# Nanobody design against the molybdopterin synthase sulfur carrier subunit

The starting design was a 125-residue nanobody lying across the strands and neighbouring loops of its target, the molybdopterin synthase sulfur carrier subunit of Artemia franciscana. None of these binders was made or assayed; structures and outcomes alike were computed.

Target sequence: MNPLLYTGVMKTVKTLFFASAKQSVGLTESVISLEKDNYLGRELLDLIIQQFRELEELRPSLTLAVNEEYISLDDTLHAETIFEVAVIPPLSGG

Starting nanobody: QVQLVESGGGSVQAGGSLRLSCAASGKTSSINTMGWFRQAPGKEREGVAALWTRLGYTYYADSVKGRFTVSLDNAKNTVYLQMNSLKPEDTALYYCAAKGRVATEPLIAEKYDYWGQGTQVTVSA

Structure prediction before any mutation:
């Protein structure tokens, strides 16, 4: 067993972009790196936007799904359980 | 704990239209993805259309884009598949399926938790 997976060492997580988020970033998927053991939903969103600055204008309207589950900005997420994050804007209008 | 019942199948000539319905009952508030799949004789089951129930995103197989429309009536917990400009190649047993989670691969049958019994669609030349 790799001790780095248990000790809070940097973890890479697949990140998916939908609709206008995909258009803004220019990618259907990428990765982010998690360095902390726990994230609030808002901290996870902040991290994503720090890496993909094109998403800043969408920030107020984005929804995140972690491992295919919608999350709120106040949810606490354990990094070791995060395998995928989906960045989902509203369909139209804002 | 979710039950799905399809209806609206039948026979139609090429170029015709049909509307399939899928009524969901049980713990439907736990459903975040609904989809339509089909299986023709001798073929693998394939995804046709899907919808994320909360955010309204829709997904379509390339072979049906522009001809089929998936929609949801939340008040009736019913998803519809409007099938226009039907072709003989659309002949299949059509299934409704549901998933508790937001399917990021919405047309992959193996990801779905609940299935209906299917309704036959036959399109003659």
């Amino acid at each position: 067993m790799n001790p780095l997976l248990y000790t809070g060492v940097m973890k890479t997580v697949k990140t998916l972009f939908f609709a206008s988020a995909k258009q803004s970033v220019g990618l259907t998927e990428s990765v982010i790196s998690l360095e902390k053991d726990n994230y609030l939903g808002r901290e996870l969103l902040d991290l994503i936007i720090q890496q993909f600055r094109e998403l800043e204008e969408l920030r107020p309207s984005l929804t995140l799904a972690v491992n295919e589950e919608y999350i709120s900005l106040d949810d606490t997420l354990h990094a070791e359980t995060i395998f995928e994050v989906a960045v989902i804007p509203p369909l139209s209008g804002g | 704990q979710v039950q799905l019942v399809e209806s609206g199948g039948g026979s139609v000539q090429a170029g015709g239209s049909l509307r399939l319905s899928c009524a969901a009952s049980g713990k439907t508030s736990s459903i975040n993805t609904m989809g339509w799949f089909r299986q023709a004789p001798g073929k693998e089951r394939e995804g046709v259309a899907a919808l994320w129930t909360r955010l309204g995103y829709t997904y379509y197989a390339d072979s049906v884009k522009g001809r089929f429309t998936v929609s949801l009536d939340n008040a009736k917990n019913t998803v519809y598949l409007q099938m226009n400009s039907l072709k003989p190649e659309d002949t299949a047993l059509y299934y409704c399926a549901a998933k508790g989670r937001v399917a990021t691969e919405p047309l992959i049958a193996e990801k779905y938790d609940y299935w209906g019994q299917g309704t036959q669609v036959t399109v003659s030349a």

Numbering runs sequentially along each chain, not by an antibody scheme. The binder's CDR2 covered a largely hydrophobic surface, with Trp52, Leu55 and Tyr57 gathered around target Ile88. Binder Asn32 in CDR1 and Arg54 in CDR2 leaned on target Tyr70. CDR3 ran along the acidic strand carrying target Glu68 and Glu69, where binder Lys99 formed a salt bridge to Glu68.

## 1. R54S/R101K

Put simply, R54S/R101K made the binder stick less tightly than the starting design in the prediction. In CDR2, the small Ser54 still touched target Tyr70. In CDR3, Lys101 stayed against target Glu68 and Glu69 but lost arginine's salt bridge to Glu69 and its hydrogen bond to the target's Asn67 backbone. This candidate alone could not separate the two effects.

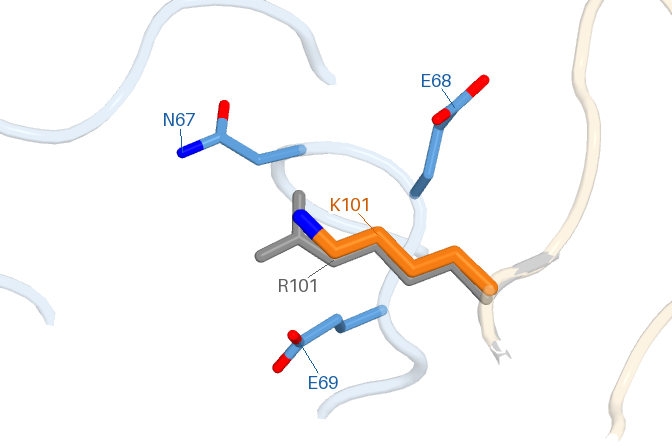
R101K beside target Asn67, Glu68 and Glu69, with the old side chain gray, the new one orange and target residues blue. Here and below, any dashes link polar atoms that lie close in one sampled model; the description keeps to bonds found in a majority of the models.

## 2. R101K

Predicted consequence of R101K alone: strengthened binding, making this the current lead. Lysine again gave up the bonds to target Asn67 and Glu69 while keeping a positive charge beside the acidic strand, so the contacts did not explain the gain. The comparison did implicate R54S in candidate 1, perhaps because serine covered target Tyr70 less well than arginine.

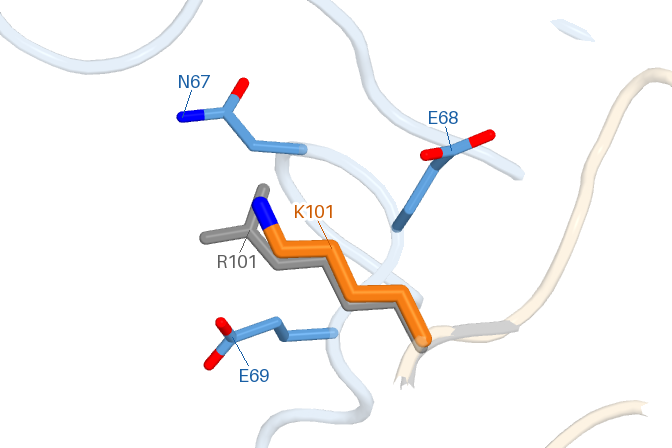
R101K next to target Asn67, Glu68 and Glu69.

## 3. V102R

Consider V102R, which greatly worsened predicted binding relative to the current lead. Binder Val102 had rested against target Glu68 and Tyr70, pairing its backbone with that of Glu68 through a hydrogen bond. With arginine, the binder could not be placed reliably. A long, charged side chain probably fitted this spot poorly, despite the acidic residues nearby.

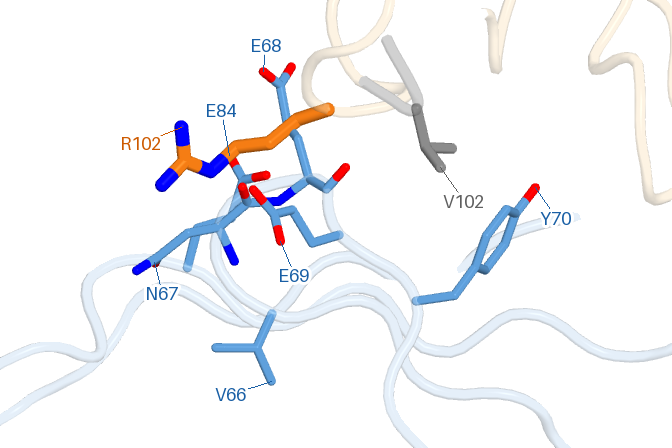
V102R laid onto the earlier design's pose, near target Glu68, Tyr70 and Glu84.

## 4. K101H/T104I

K101H/T104I probably left the binder holding less tightly than the current lead, according to the computation. His101 kept contact with target Glu68 but not Glu69. Further along CDR3, Ile104 retained threonine's contacts with target Leu16 and Phe18 and its backbone hydrogen bond to Glu68, but lost the side-chain hydrogen bonds to Glu68 and Glu84. Binder Val102 also stopped resting against Glu68. Either replacement could have been responsible.

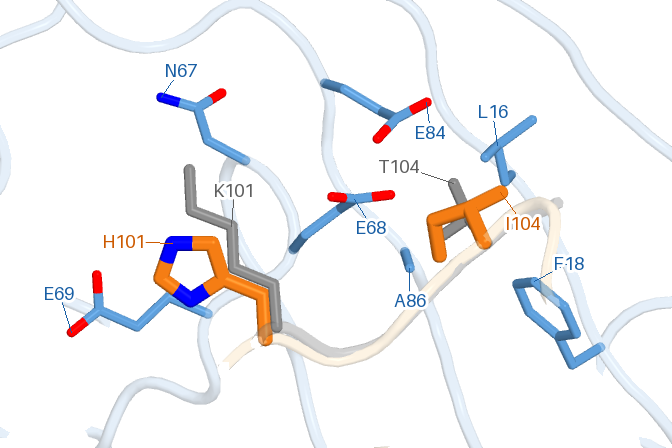
K101H/T104I among target Leu16, Phe18, Glu68, Glu69 and Glu84.

## 5. L55F

Put simply, L55F was predicted to make the binder stick far less tightly than the current lead. Phenylalanine in this CDR2 position met the same target residues as leucine: Thr63, Tyr70 and Ile88. The contacts therefore offered no explanation, though a broad, rigid ring may have suited the space less well than a branched chain.

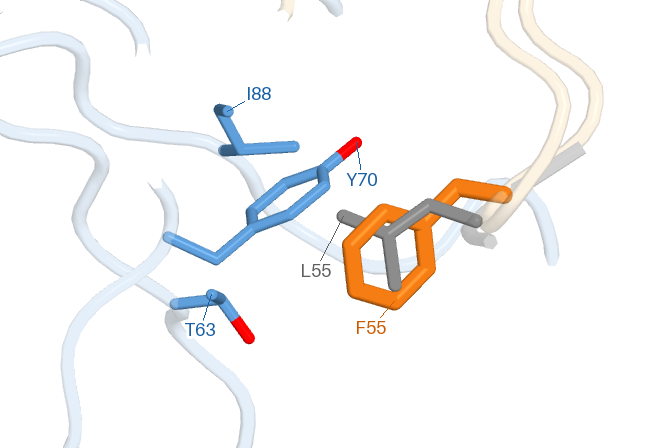
L55F against target Thr63, Tyr70 and Ile88.

## 6. T104I

Computed consequence of T104I alone: stronger binding, so it joined R101K in the current lead. Isoleucine lay against target Leu16, Phe18 and Glu68 and kept the backbone hydrogen bond, while binder Tyr57 gained contact with Phe18. Better hydrophobic coverage may have outweighed the loss of threonine's hydrogen bonds to target Glu68 and Glu84. This also pointed to K101H as the liability in candidate 4, plausibly because histidine is shorter than lysine and mostly uncharged.

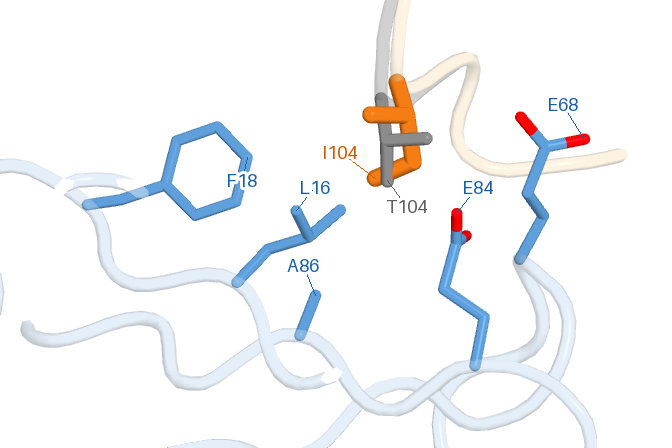
T104I with target Leu16, Phe18, Glu68 and Glu84.

## 7. N32F/I104V

Consider N32F/I104V, which left modelled binding about the same and did not displace the current lead. Phe32 touched target Tyr70 as asparagine had, and Val104 reproduced isoleucine's contacts. Binder Lys101 gained a salt bridge to target Glu69, while binder Tyr57 lost touch with target Phe18. The replacements may each have been neutral, or may have offset one another.

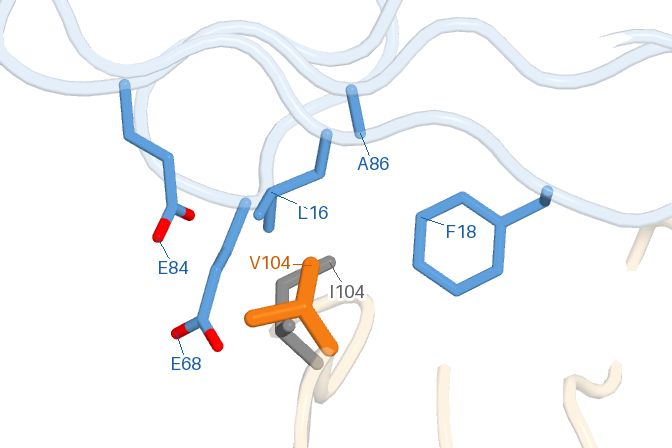
I104V beside target Leu16, Phe18 and Glu68.

## 8. Y57W

Y57W probably left the binder far weaker than the current lead, as judged by the prediction. Binder Tyr57 had nestled among target Phe18, Ala19, Ile88 and Leu91 and hydrogen-bonded to the backbone of Pro89. The tryptophan candidate had no dependable bound arrangement. Its larger ring system, lacking tyrosine's hydroxyl, presumably could not reproduce that fit.

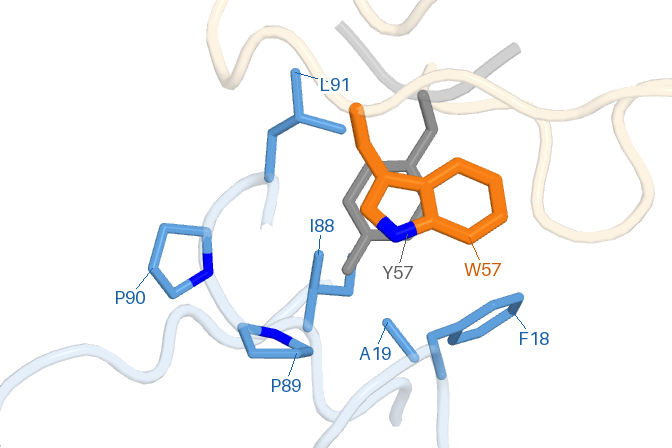
Y57W near target Phe18, Ala19, Ile88, Pro89 and Leu91.

## 9. L55Y

Put simply, L55Y made predicted binding much looser than that of the current lead. Tyrosine added a hydrogen bond to target Thr63 and still touched Tyr70, but lost leucine's contact with Ile88. The new bond evidently did not compensate. Together with L55F, this suggested that the site accommodated aromatic rings poorly.

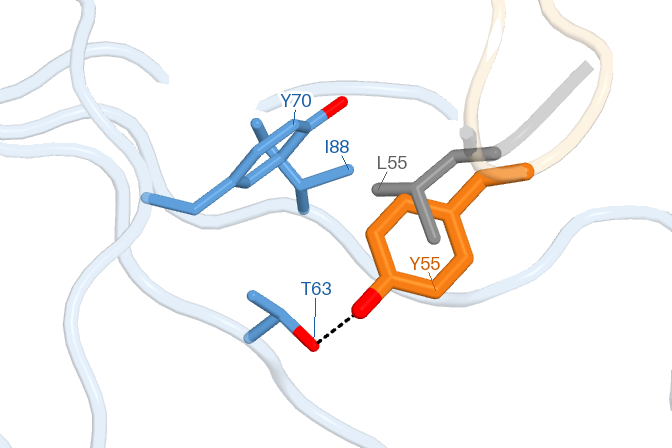
L55Y alongside target Thr63, Tyr70 and Ile88.

## 10. A103R/I104N

Expected consequence of A103R/I104N: much weaker binding than the current lead. Binder Ala103 had only grazed target Glu68, whereas Ile104 had covered target Leu16 and Phe18. No trustworthy complex emerged for this candidate. Arginine's bulk or asparagine's polar amide on a hydrophobic patch could have been the cause, but neither was tried alone.

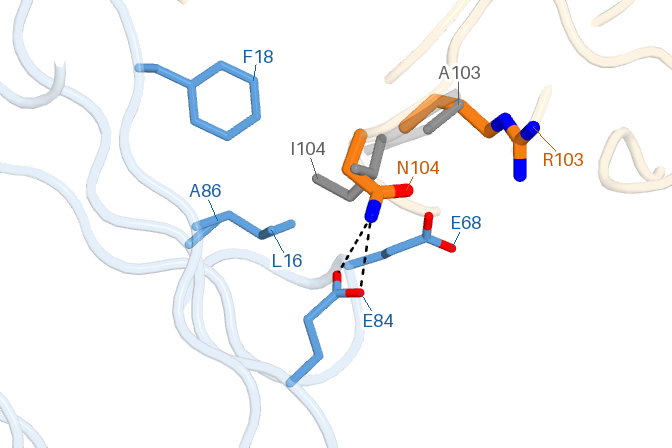
A103R/I104N near target Leu16, Phe18, Glu68 and Glu84.

## 11. V102F

Consider V102F, which sharply worsened computed binding against the current lead. Phenylalanine kept valine's backbone pairing with target Glu68 and its contact with Tyr70, and also reached Ala65, Glu69 and Ile88. Meanwhile, binder Tyr57 lost target Phe18. Touching more residues brought no benefit, possibly because the ring's bulk disturbed the seating of the neighbouring CDR2.

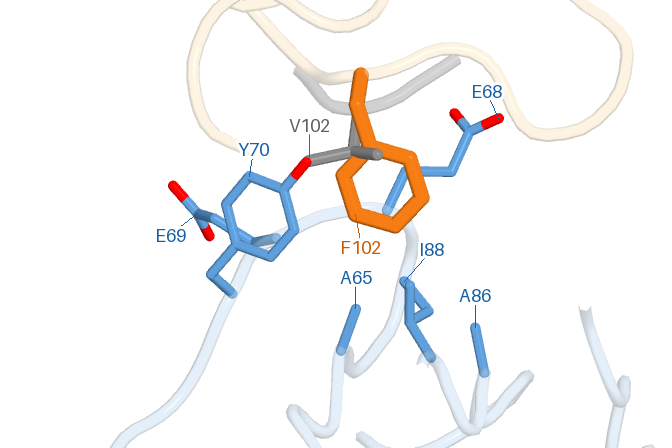
V102F among target Ala65, Glu68, Glu69, Tyr70 and Ile88.

## 12. L55V/Y59S

By the prediction, L55V/Y59S probably left the binder gripping far less tightly than the current lead. The shorter Val55 reached target Ile88 but no longer Thr63 or Tyr70. Also in CDR2, Tyr59 had brushed target Phe18, whereas Ser59 made no lasting contact. Both replacements removed material from the interface, and their shares of the loss remained unknown.

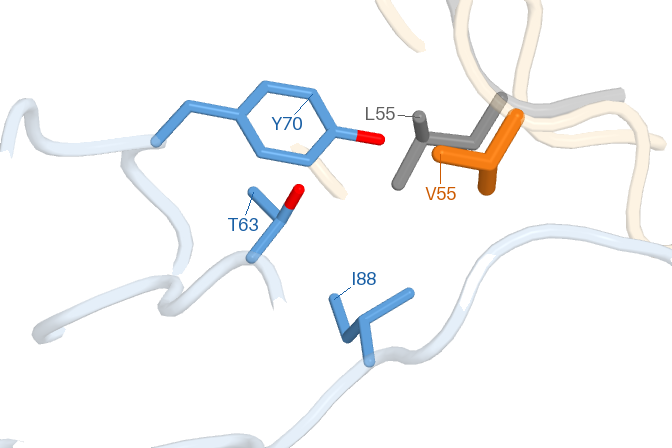
L55V with target Thr63, Tyr70 and Ile88.

## 13. Y59F/I104T

Put simply, Y59F/I104T tightened predicted binding, and this candidate became the current lead. Phe59 settled against target Phe18, which tyrosine had only skimmed. The restored Thr104 regained its hydrogen bonds to target Glu68 and Glu84 while still touching Leu16 and Phe18.

This candidate differed from candidate 2 only by Y59F, yet surpassed candidate 6, which had itself beaten candidate 2. That supported Y59F as a gain, perhaps because removing the hydroxyl let the aromatic rings meet more closely.

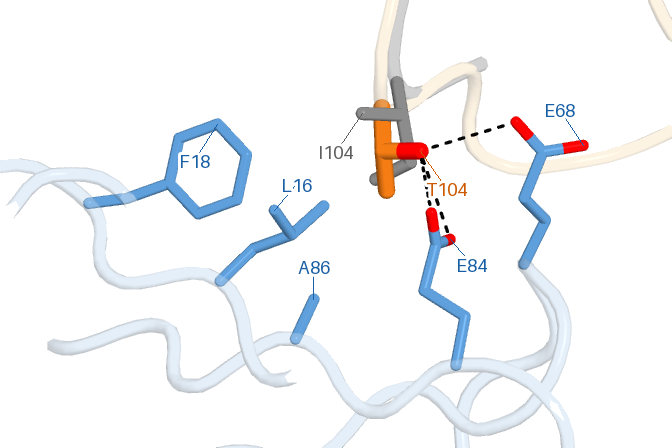
I104T beside target Leu16, Phe18, Glu68 and Glu84.

## 14. T104G

Modelled consequence of T104G: binding greatly weakened from the current lead. Glycine lost threonine's hydrophobic contacts and hydrogen bonds, leaving only a faint touch on target Glu68. Elsewhere, binder Ala103 replaced Phe59 against target Phe18, binder Lys111 took over the Glu68 salt bridge from Lys99, and binder Lys101 lost target Glu69. These shifts suggested that a side chain at 104 helped hold CDR3 in position.

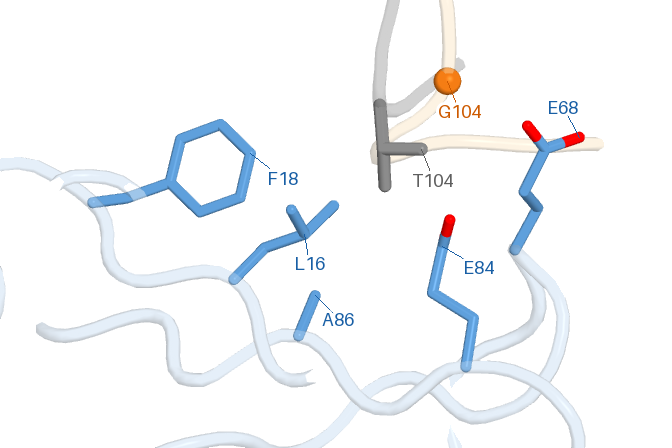
T104G next to target Leu16, Phe18, Glu68 and Glu84.

## 15. Y57H/V102H

Consider Y57H/V102H, which made predicted binding far worse than that of the current lead. His57 kept the hydrogen bond to the target's Pro89 backbone but lost Phe18 and Ala19. His102 reached target Ala65 and bonded to the Glu68 backbone, though valine's backbone-to-backbone pairing was gone. Either loss could have mattered, and a new salt bridge from binder Lys101 to target Glu69 did not rescue the candidate.

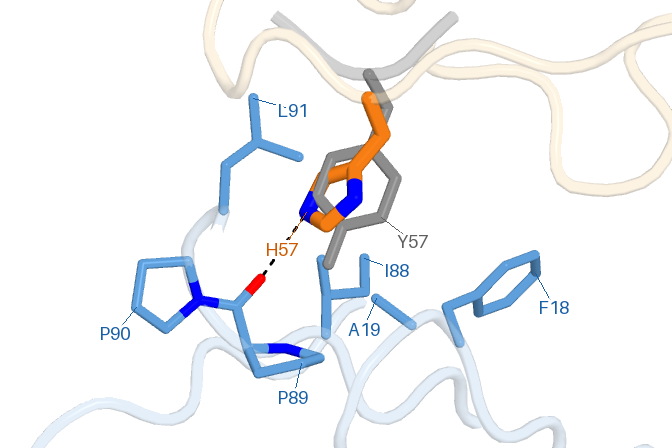
Y57H among target Phe18, Ala19, Ile88, Pro89 and Leu91.

## 16. T104Y/E105R

T104Y/E105R probably left the binder attached less tightly than the current lead, as modelled. Tyr104 extended to target Ala65 and Ala86, exchanging threonine's side-chain hydrogen bonds to Glu68 and Glu84 for bonds to the Ala65 and Glu68 backbones. Binder Glu105 had hardly met target Glu68, and Arg105 found no steady partner despite its complementary charge. The contacts did not reveal which replacement caused the decline.

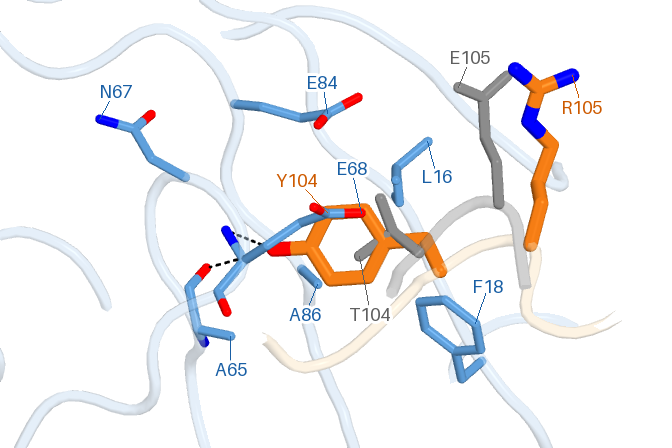
T104Y/E105R with target Leu16, Phe18, Ala65, Glu68, Glu84 and Ala86.

## The resulting design and what the target wants

The best design was candidate 13, which carried Y59F/R101K. Its interface was confidently modelled, and its predicted binding was far better than that of the starting design.

Final nanobody: QVQLVESGGGSVQAGGSLRLSCAASGKTSSINTMGWFRQAPGKEREGVAALWTRLGYTFYADSVKGRFTVSLDNAKNTVYLQMNSLKPEDTALYYCAAKGKVATEPLIAEKYDYWGQGTQVTVSA

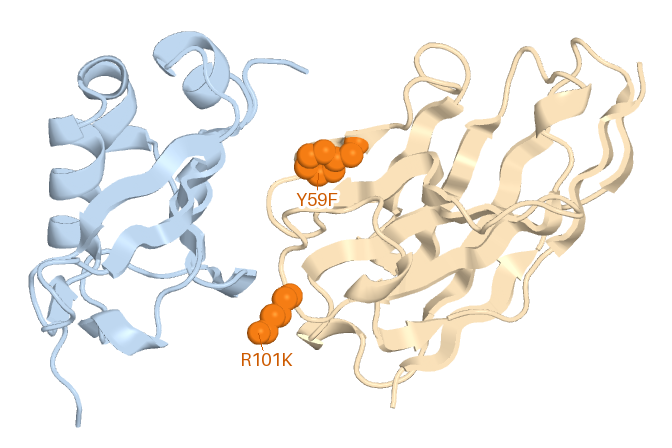
The whole final complex, with the target pale blue, the binder pale orange and the Y59F/R101K side chains as orange spheres.

The predictions favored a closely fitted, hydrophobic CDR2 over target Phe18 and Ile88: Trp52 (never varied), leucine at 55, tyrosine at 57 bonding to the target's Pro89 backbone, and phenylalanine at 59. Arginine was preferred to serine at binder position 54, beside target Tyr70.

In CDR3, they favored lysine at 101 along the acidic strand, with the unvaried Lys99 bridging to target Glu68, and a compact valine at 102 pairing with that residue's backbone. Binder position 104 suited a β-branched side chain against target Leu16 and Phe18. Threonine served, isoleucine did better in the direct comparison but was never combined with Phe59, and valine appeared tolerable.

The predictions argued against aromatic rings at binder position 55, tryptophan at 57, histidine at 101, bulky residues at 102 and glycine at 104. Extra contacts or hydrogen bonds were no guarantee of tighter predicted binding, and side-chain size and shape seemed to matter more.